The starting design is a 64-residue minibinder with three helices, modelled against an archaeal cysteine methyltransferase, or possibly one domain of that protein.

Target sequence: MSANKKQKVKEKVYFFLKKIPKGKVTTYKAIANACNISPRQVGKILSENPYYNVPCHRVVRSDGNVGGFTWEEKQNQKKKITLLKKEGVNIKGKKILNFKQVFLYP

Starting binder sequence: QRLEERVDGAMDDLDNVYERFGRPFAPESDRLYDEAEAIARSSPDPAAGLDRFVDRVEAELARQ

Modelled complex:
Amino acid sequence: MSANKKQKVKEKVYFFLKKIPKGKVTTYKAIANACNISPRQVGKILSENPYYNVPCHRVVRSDGNVGGFTWEEKQNQKKKITLLKKEGVNIKGKKILNFKQVFLYP
Amino acid sequence: QRLEERVDGAMDDLDNVYERFGRPFAPESDRLYDEAEAIARSSPDPAAGLDRFVDRVEAELARQ
């Protein structure tokens, strides 16, 4: 895949992510389907996101696990959990309690 | 350092694989996560390591 195509795919991922509002989440699988790429490609793209205005913290695992998060170029799941709770997502430990109610397809 | 989102993405890949074979993913997910994380941390190329891991699991399920 050319560098131009890779950048366009990243922009598509960010575009769909920006549609997920506060208090809602989506999954690696759901973004992958919307962008016609694999869930692990979504994982790579999110780990490389440099933009604060792209809500990568709202992407979780399809099993309801909050998953990981890159913040200021470091892994920081605690920050992800804090952000999601502030937005009204109910979390116990690492699991979203009301997953079906907060899940959106992008 | 940027491995957790990659492993999480692979877990959703594996969820898809299990669904295609009509097999329950939840009983295996903790074990598969631990293995995927170990592979990503030990691989000089974590993306390639995770690709091979997902392919191996898919091939194993296909033999059943």

The binder lays its first helix across a positively charged part of the target. Along this helix, Asp8, Asp13 and Asp15 form salt bridges with the target's Arg61, Arg40 and Lys29, respectively, while Asp12 sits among the target's Tyr28, Lys29, Pro39 and Ser62. The binder's N-terminal loop runs past the target's Ser47 and the stretch from Gly68 to Thr70, and its third helix meets the target's Arg40. All structures and outcomes described here come from computational prediction, and none has been tested experimentally.

The first variant, E19L, is strongly disfavored by the calculation. Glu19, in the binder's first helix, only grazes the target's Lys29, yet with leucine in its place the model cannot position the binder reliably. So slight a contact does not explain so large an effect, although the lost negative charge may matter.

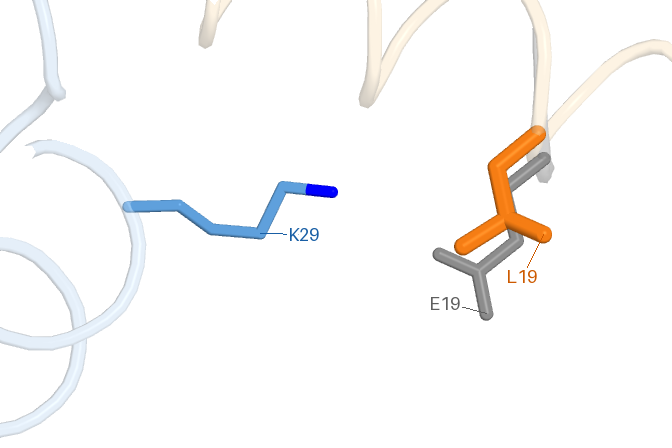
E19L is shown near the target's Lys29, with the old side chain in gray, the new one in orange and target residues in blue. Only one of the repeated predictions is pictured each time, with dashes for its possible hydrogen bonds; a bond that most other predictions lack is treated as absent in the text.

With E19R, predicted affinity decreases sharply from that of the starting design. Arginine brings a positive charge close to the target's Lys29, probably turning a weak attraction into a repulsion. Elsewhere, the binder's Glu4 comes near another like charge, the target's Glu73.

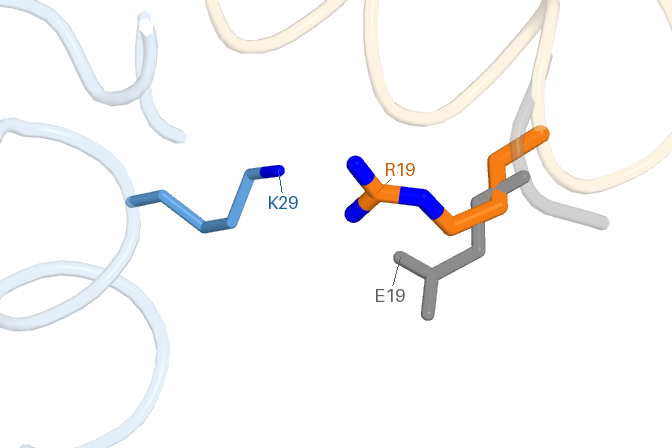
The E19R mutation is shown beside the target's Lys29.

The Q1K variant is expected to be a much weaker binder. Gln1, at the tip of the binder's loop, hardly reaches the target's Gln75, whereas lysine lies against the target's Thr70 and makes a backbone hydrogen bond with it. However, the binder's Asp12 loses contacts with the target's Tyr28, Lys29 and Ser62, suggesting that a gain at the edge unsettles the center.

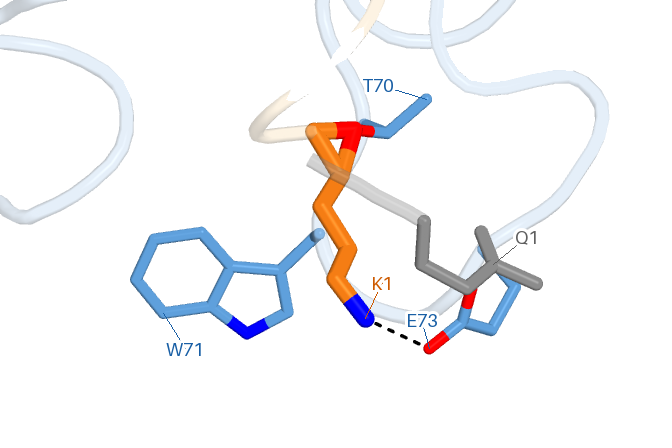
Q1K is shown with the target's Thr70, Trp71 and Glu73, the old binder being overlaid on the new pose.

D12A is expected to reduce affinity greatly. The binder's Asp12 hydrogen-bonds to the backbone of the target's Tyr28, Lys29 and Ser62, and to the serine side chain as well. A carboxylate can accept several such bonds at once, but the methyl group of alanine accepts none, and the model finds no dependable placement for this variant.

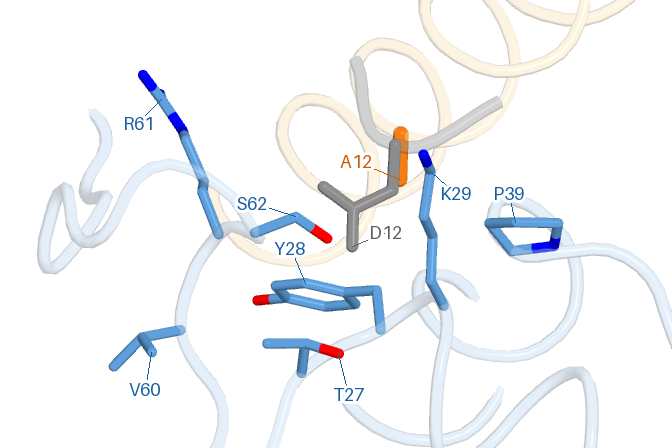
D12A is shown among target residues including Tyr28, Lys29, Pro39 and Ser62.

One helical turn along, D15Q is predicted to bind far worse. The binder's Asp15 links the target's Lys29, through a salt bridge, with its Ser62, through a hydrogen bond. Glutamine is longer and uncharged, so it presumably cannot serve both partners, and the binder's position becomes uncertain.

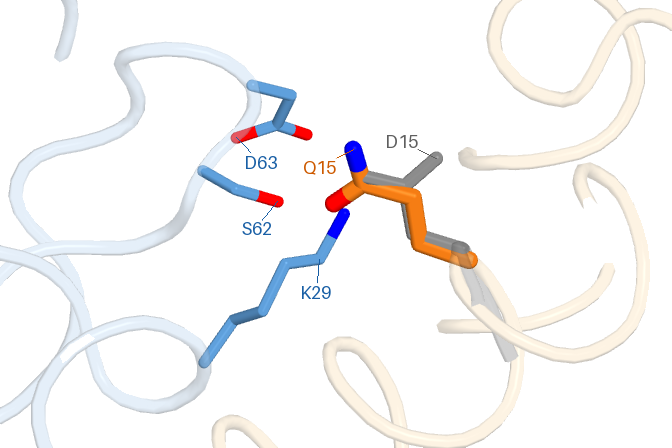
D15Q is overlaid on the earlier design's pose, beside the target's Lys29, Ser62 and Asp63.

The calculation heavily disfavors E19K. Lysine gives up the glancing contact of Glu19 with the target's Lys29 and finds no lasting partner. New contacts elsewhere, including one between the binder's Leu3 and the target's Phe69, do not compensate. As with arginine, a positive charge seems ill suited to this basic neighborhood.

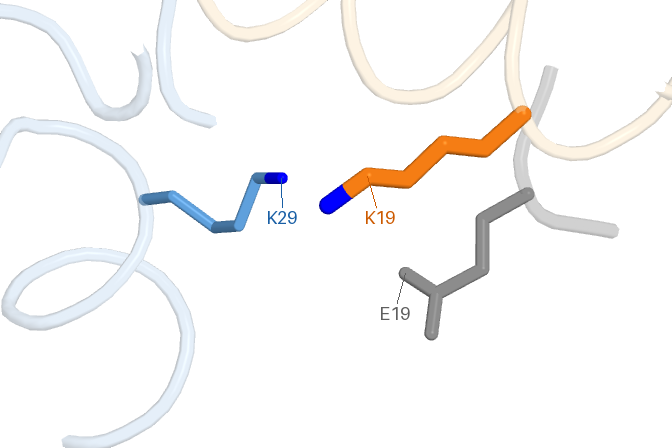
The E19K mutation is shown with the target's Lys29.

E4A, in the binder's N-terminal loop, is expected to enhance affinity. Glu4 rests against the target's Gly68 and Gln75 without forming a salt bridge or hydrogen bond. Alanine keeps the Gly68 contact and exchanges Gln75 for the target's Phe69. A small nonpolar group may fit here more easily than a carboxylate, which is costly to withdraw from water. This variant becomes the best design so far.

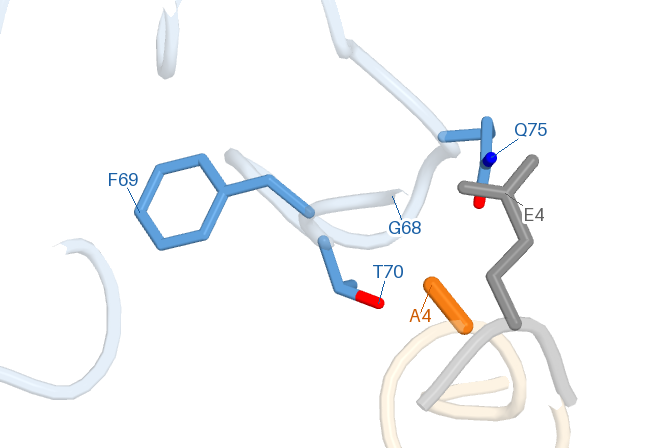
E4A is shown with the target's Gly68, Phe69, Thr70 and Gln75.

Adding D13T to the E4A design makes predicted affinity decrease steeply. Asp13, in the binder's first helix, touches the target's Pro39 and engages its Arg40 through both a backbone hydrogen bond and a salt bridge. Threonine retains only the hydrogen bond, which suggests that polarity is not enough without the charge and fit of aspartate.

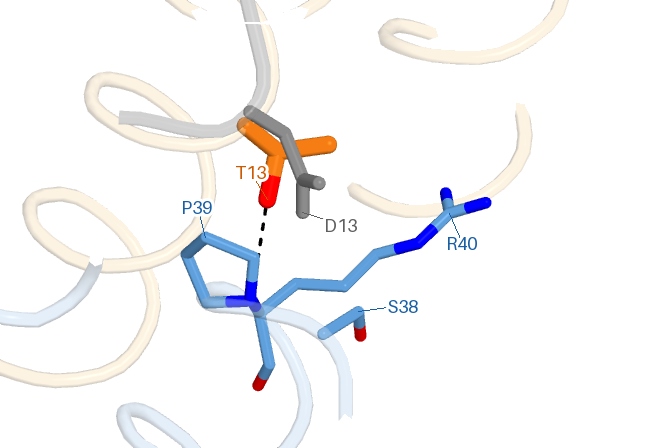
D13T is shown with the target's Ser38, Pro39 and Arg40.

Adding E5T to the E4A design is favored by the calculation. In that design, the binder's Glu5 lies along the target's Gly43, Leu46 and Ser47 and hydrogen-bonds to its Thr70. Threonine instead touches the target's Gly68 and makes a backbone hydrogen bond with its Tyr28.

The rest of the loop rearranges too. The binder's Ala4 leaves the target's Phe69, Arg2 gains a backbone hydrogen bond to the target's Asn76, and Leu3 settles against the target's His57 and Asn76. The shorter side chain may therefore help by letting its neighbors seat themselves. The design carrying E4A and E5T is now the best design so far and the basis for comparison.

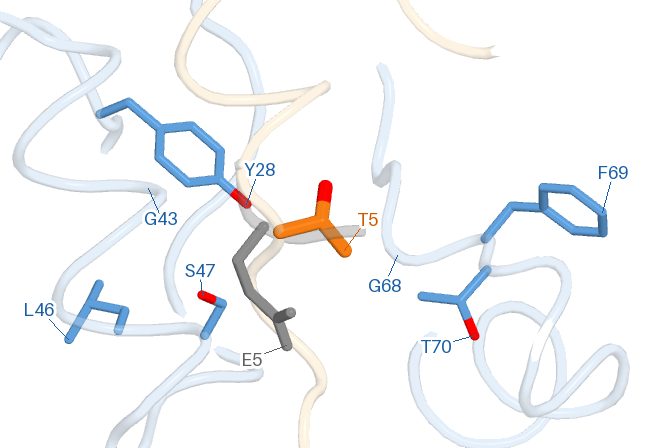
E5T is shown among target residues including Tyr28, Gly43, Leu46, Ser47, Gly68 and Thr70.

On this background, E19Q is predicted to bind worse. Glutamine skims the target's Lys29 just as glutamate does, but without the charge, and the binder's Arg2 and Leu3 lose their contacts with the target's Asn76 and His57. Every replacement tried at position 19 removes the negative charge, so a longer-range attraction is a plausible common thread. It does not explain why leucine, also neutral, fares so poorly.

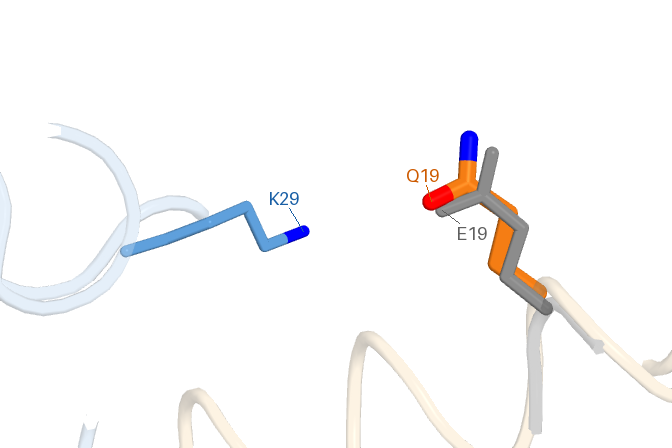
The E19Q mutation is shown next to the target's Lys29.

Predicted affinity decreases markedly with D12S. Serine touches only the target's Pro39, and all the hydrogen bonds that Asp12 makes with the target's Tyr28, Lys29 and Ser62 disappear. A single hydroxyl on a shorter side chain apparently cannot span these partners.

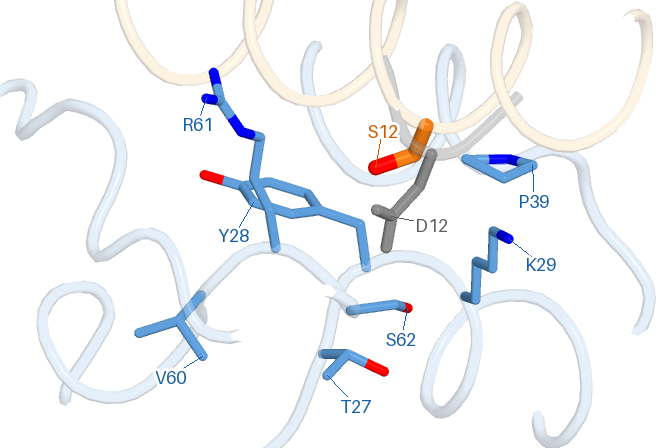
D12S is shown with target residues including Tyr28, Lys29, Pro39, Arg61 and Ser62.

The T5H variant is expected to be a weaker binder than its threonine parent. Histidine makes broader contact, hydrogen-bonding to the target's Tyr28 and reaching its Gly43, Leu46, Ser47 and Cys56. Meanwhile, the binder's Arg2 and Leu3 come away from the target's Asn76 and His57. Like the original glutamate, histidine may be too large for the loop arrangement that threonine allows.

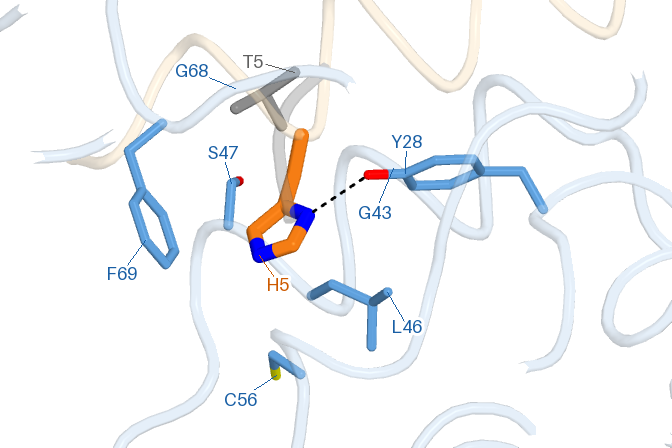
T5H is shown among target residues including Tyr28, Gly43, Leu46, Ser47 and Cys56.

Y33Q, in the binder's second helix, leaves predicted affinity essentially unchanged. Tyr33 only brushes the target's Arg61 and Phe69, whereas glutamine hydrogen-bonds to that arginine. The binder's Glu37 also shifts its packing from the target's Trp71 to Phe69. These changes may offset one another, or simply matter little at the rim, and the mutation is not carried forward.

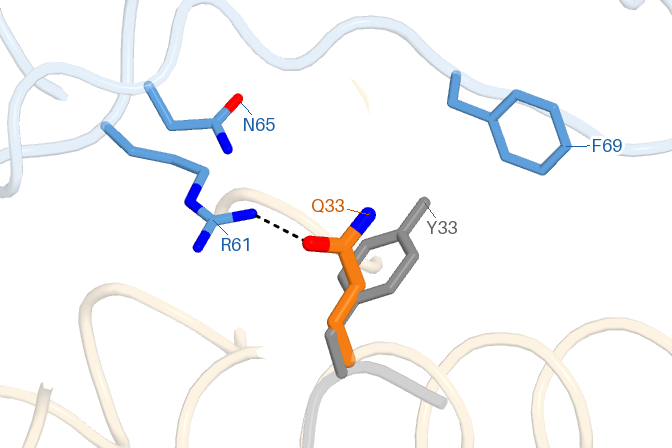
Y33Q is shown with the target's Arg61, Asn65 and Phe69.

In the same helix, E37F is expected to reduce affinity substantially. The binder's Glu37 lies against the target's Trp71 and hydrogen-bonds to it. Phenylalanine could in principle stack with tryptophan, but here it keeps no consistent contact with the target, so both interactions are lost without replacement.

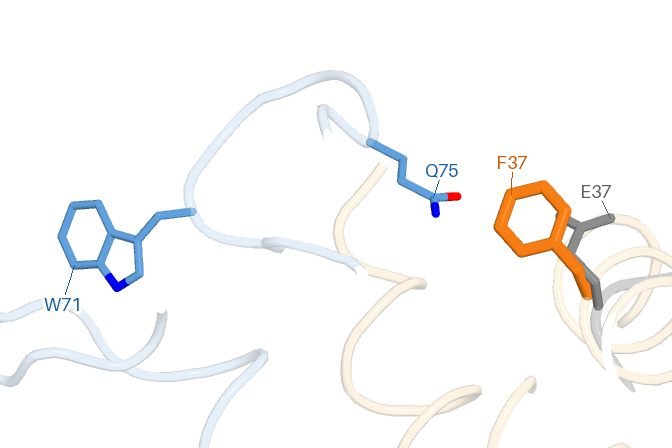
E37F is shown with the target's Trp71 and Gln75.

The calculation disfavors R2M, in the binder's loop. Methionine keeps the contact of Arg2 with the target's Ser47 but not its backbone hydrogen bond to the target's Asn76. The neighboring Leu3 also loses its hold on the target's His57, Asn76 and Lys80. Since methionine offers the same backbone groups, arginine probably contributes by influencing how the loop lies.

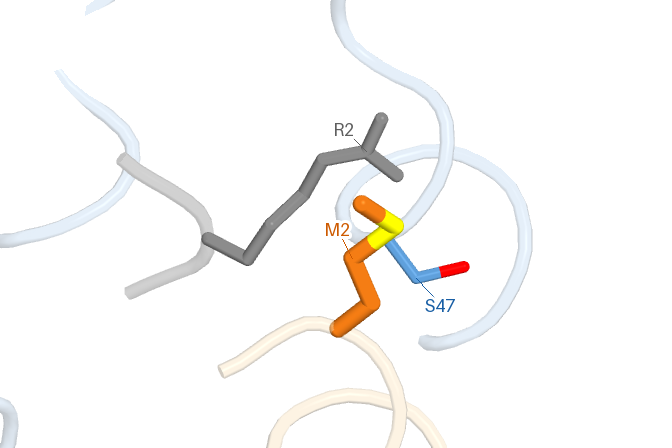
R2M is shown with the target's Ser47, the old binder being overlaid on the new pose.

With A10F, in the first helix, the design is predicted to bind much worse. Ala10 scarcely meets the target's Arg40, while phenylalanine presses against it. That arginine is also the salt-bridge partner of the binder's Asp13 and Asp51, and a bulky ring may crowd the site, although the contacts do not establish this.

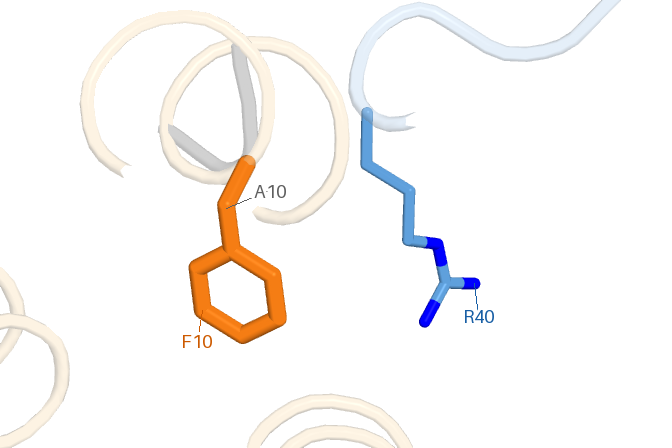
The A10F mutation is shown beside the target's Arg40.

D12N is strongly disfavored by the calculation. Asparagine nearly matches aspartate in shape, but it is uncharged and replaces one accepting oxygen with a hydrogen-bond donor. The model gives no trustworthy arrangement for the complex. Together with the alanine and serine variants, this suggests that the site formed by the target's Tyr28, Lys29 and Ser62 needs the carboxylate itself.

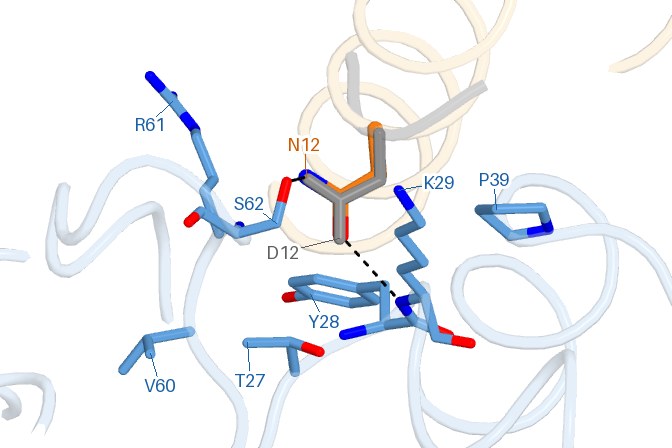
D12N is shown among target residues including Tyr28, Lys29, Pro39 and Ser62.

With E37I, predicted affinity decreases. Isoleucine stays against the target's Trp71 but cannot make the hydrogen bond that glutamate does. The binder's Arg2 gains a salt bridge with the target's Glu73, while it and Leu3 lose their contacts with the target's Asn76. Keeping some contact with the tryptophan may be why isoleucine costs less than phenylalanine.

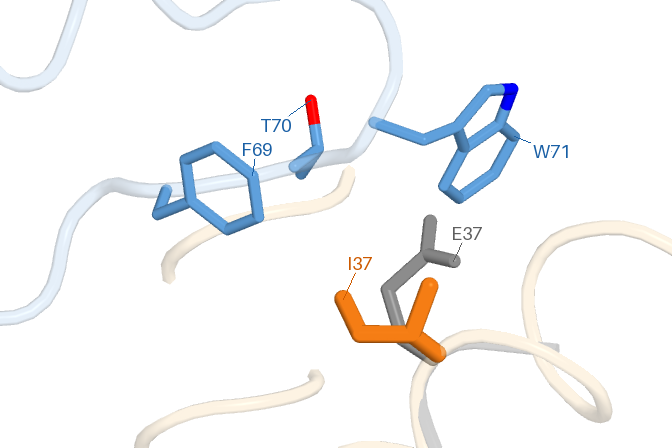
E37I is shown with the target's Phe69, Thr70 and Trp71.

The best design overall carries E4A and E5T. It is expected to be a much stronger binder than the starting design, and its interface is modelled with confidence.

Final binder sequence: QRLATRVDGAMDDLDNVYERFGRPFAPESDRLYDEAEAIARSSPDPAAGLDRFVDRVEAELARQ

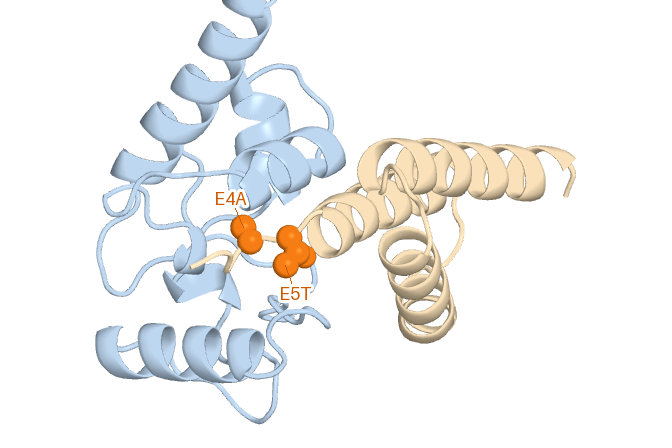
The final complex is shown with the target in pale blue, the binder in pale orange and the side chains that differ from the start as orange spheres.

For this target, the predictions favor an acidic face on the binder's first helix. Asp12 supplies a carboxylate to the backbone of the target's Tyr28, Lys29 and Ser62, while Asp13 and Asp15 pair with the target's Arg40 and Lys29. Glu19 is preferred despite its slight contact. The binder's Asp8 and Asp51 add salt bridges to the target's Arg61 and Arg40, though neither was varied. In the second helix, position 37 does best with glutamate, which both touches and hydrogen-bonds to the target's Trp71, whereas position 33 accepts tyrosine or glutamine.

In the binder's N-terminal loop, the predictions favor small, uncharged side chains at positions 4 and 5, namely alanine and threonine, with Arg2 retained and Leu3 lying against the target's His57, Asn76 and Lys80. They argue against neutralizing the aspartates at 12, 13 and 15, placing a positive charge at 1 or 19, introducing a bulky ring at 5 or 10, and using nonpolar residues at 19 or 37. An added contact is worth little in these models if established ones are lost with it.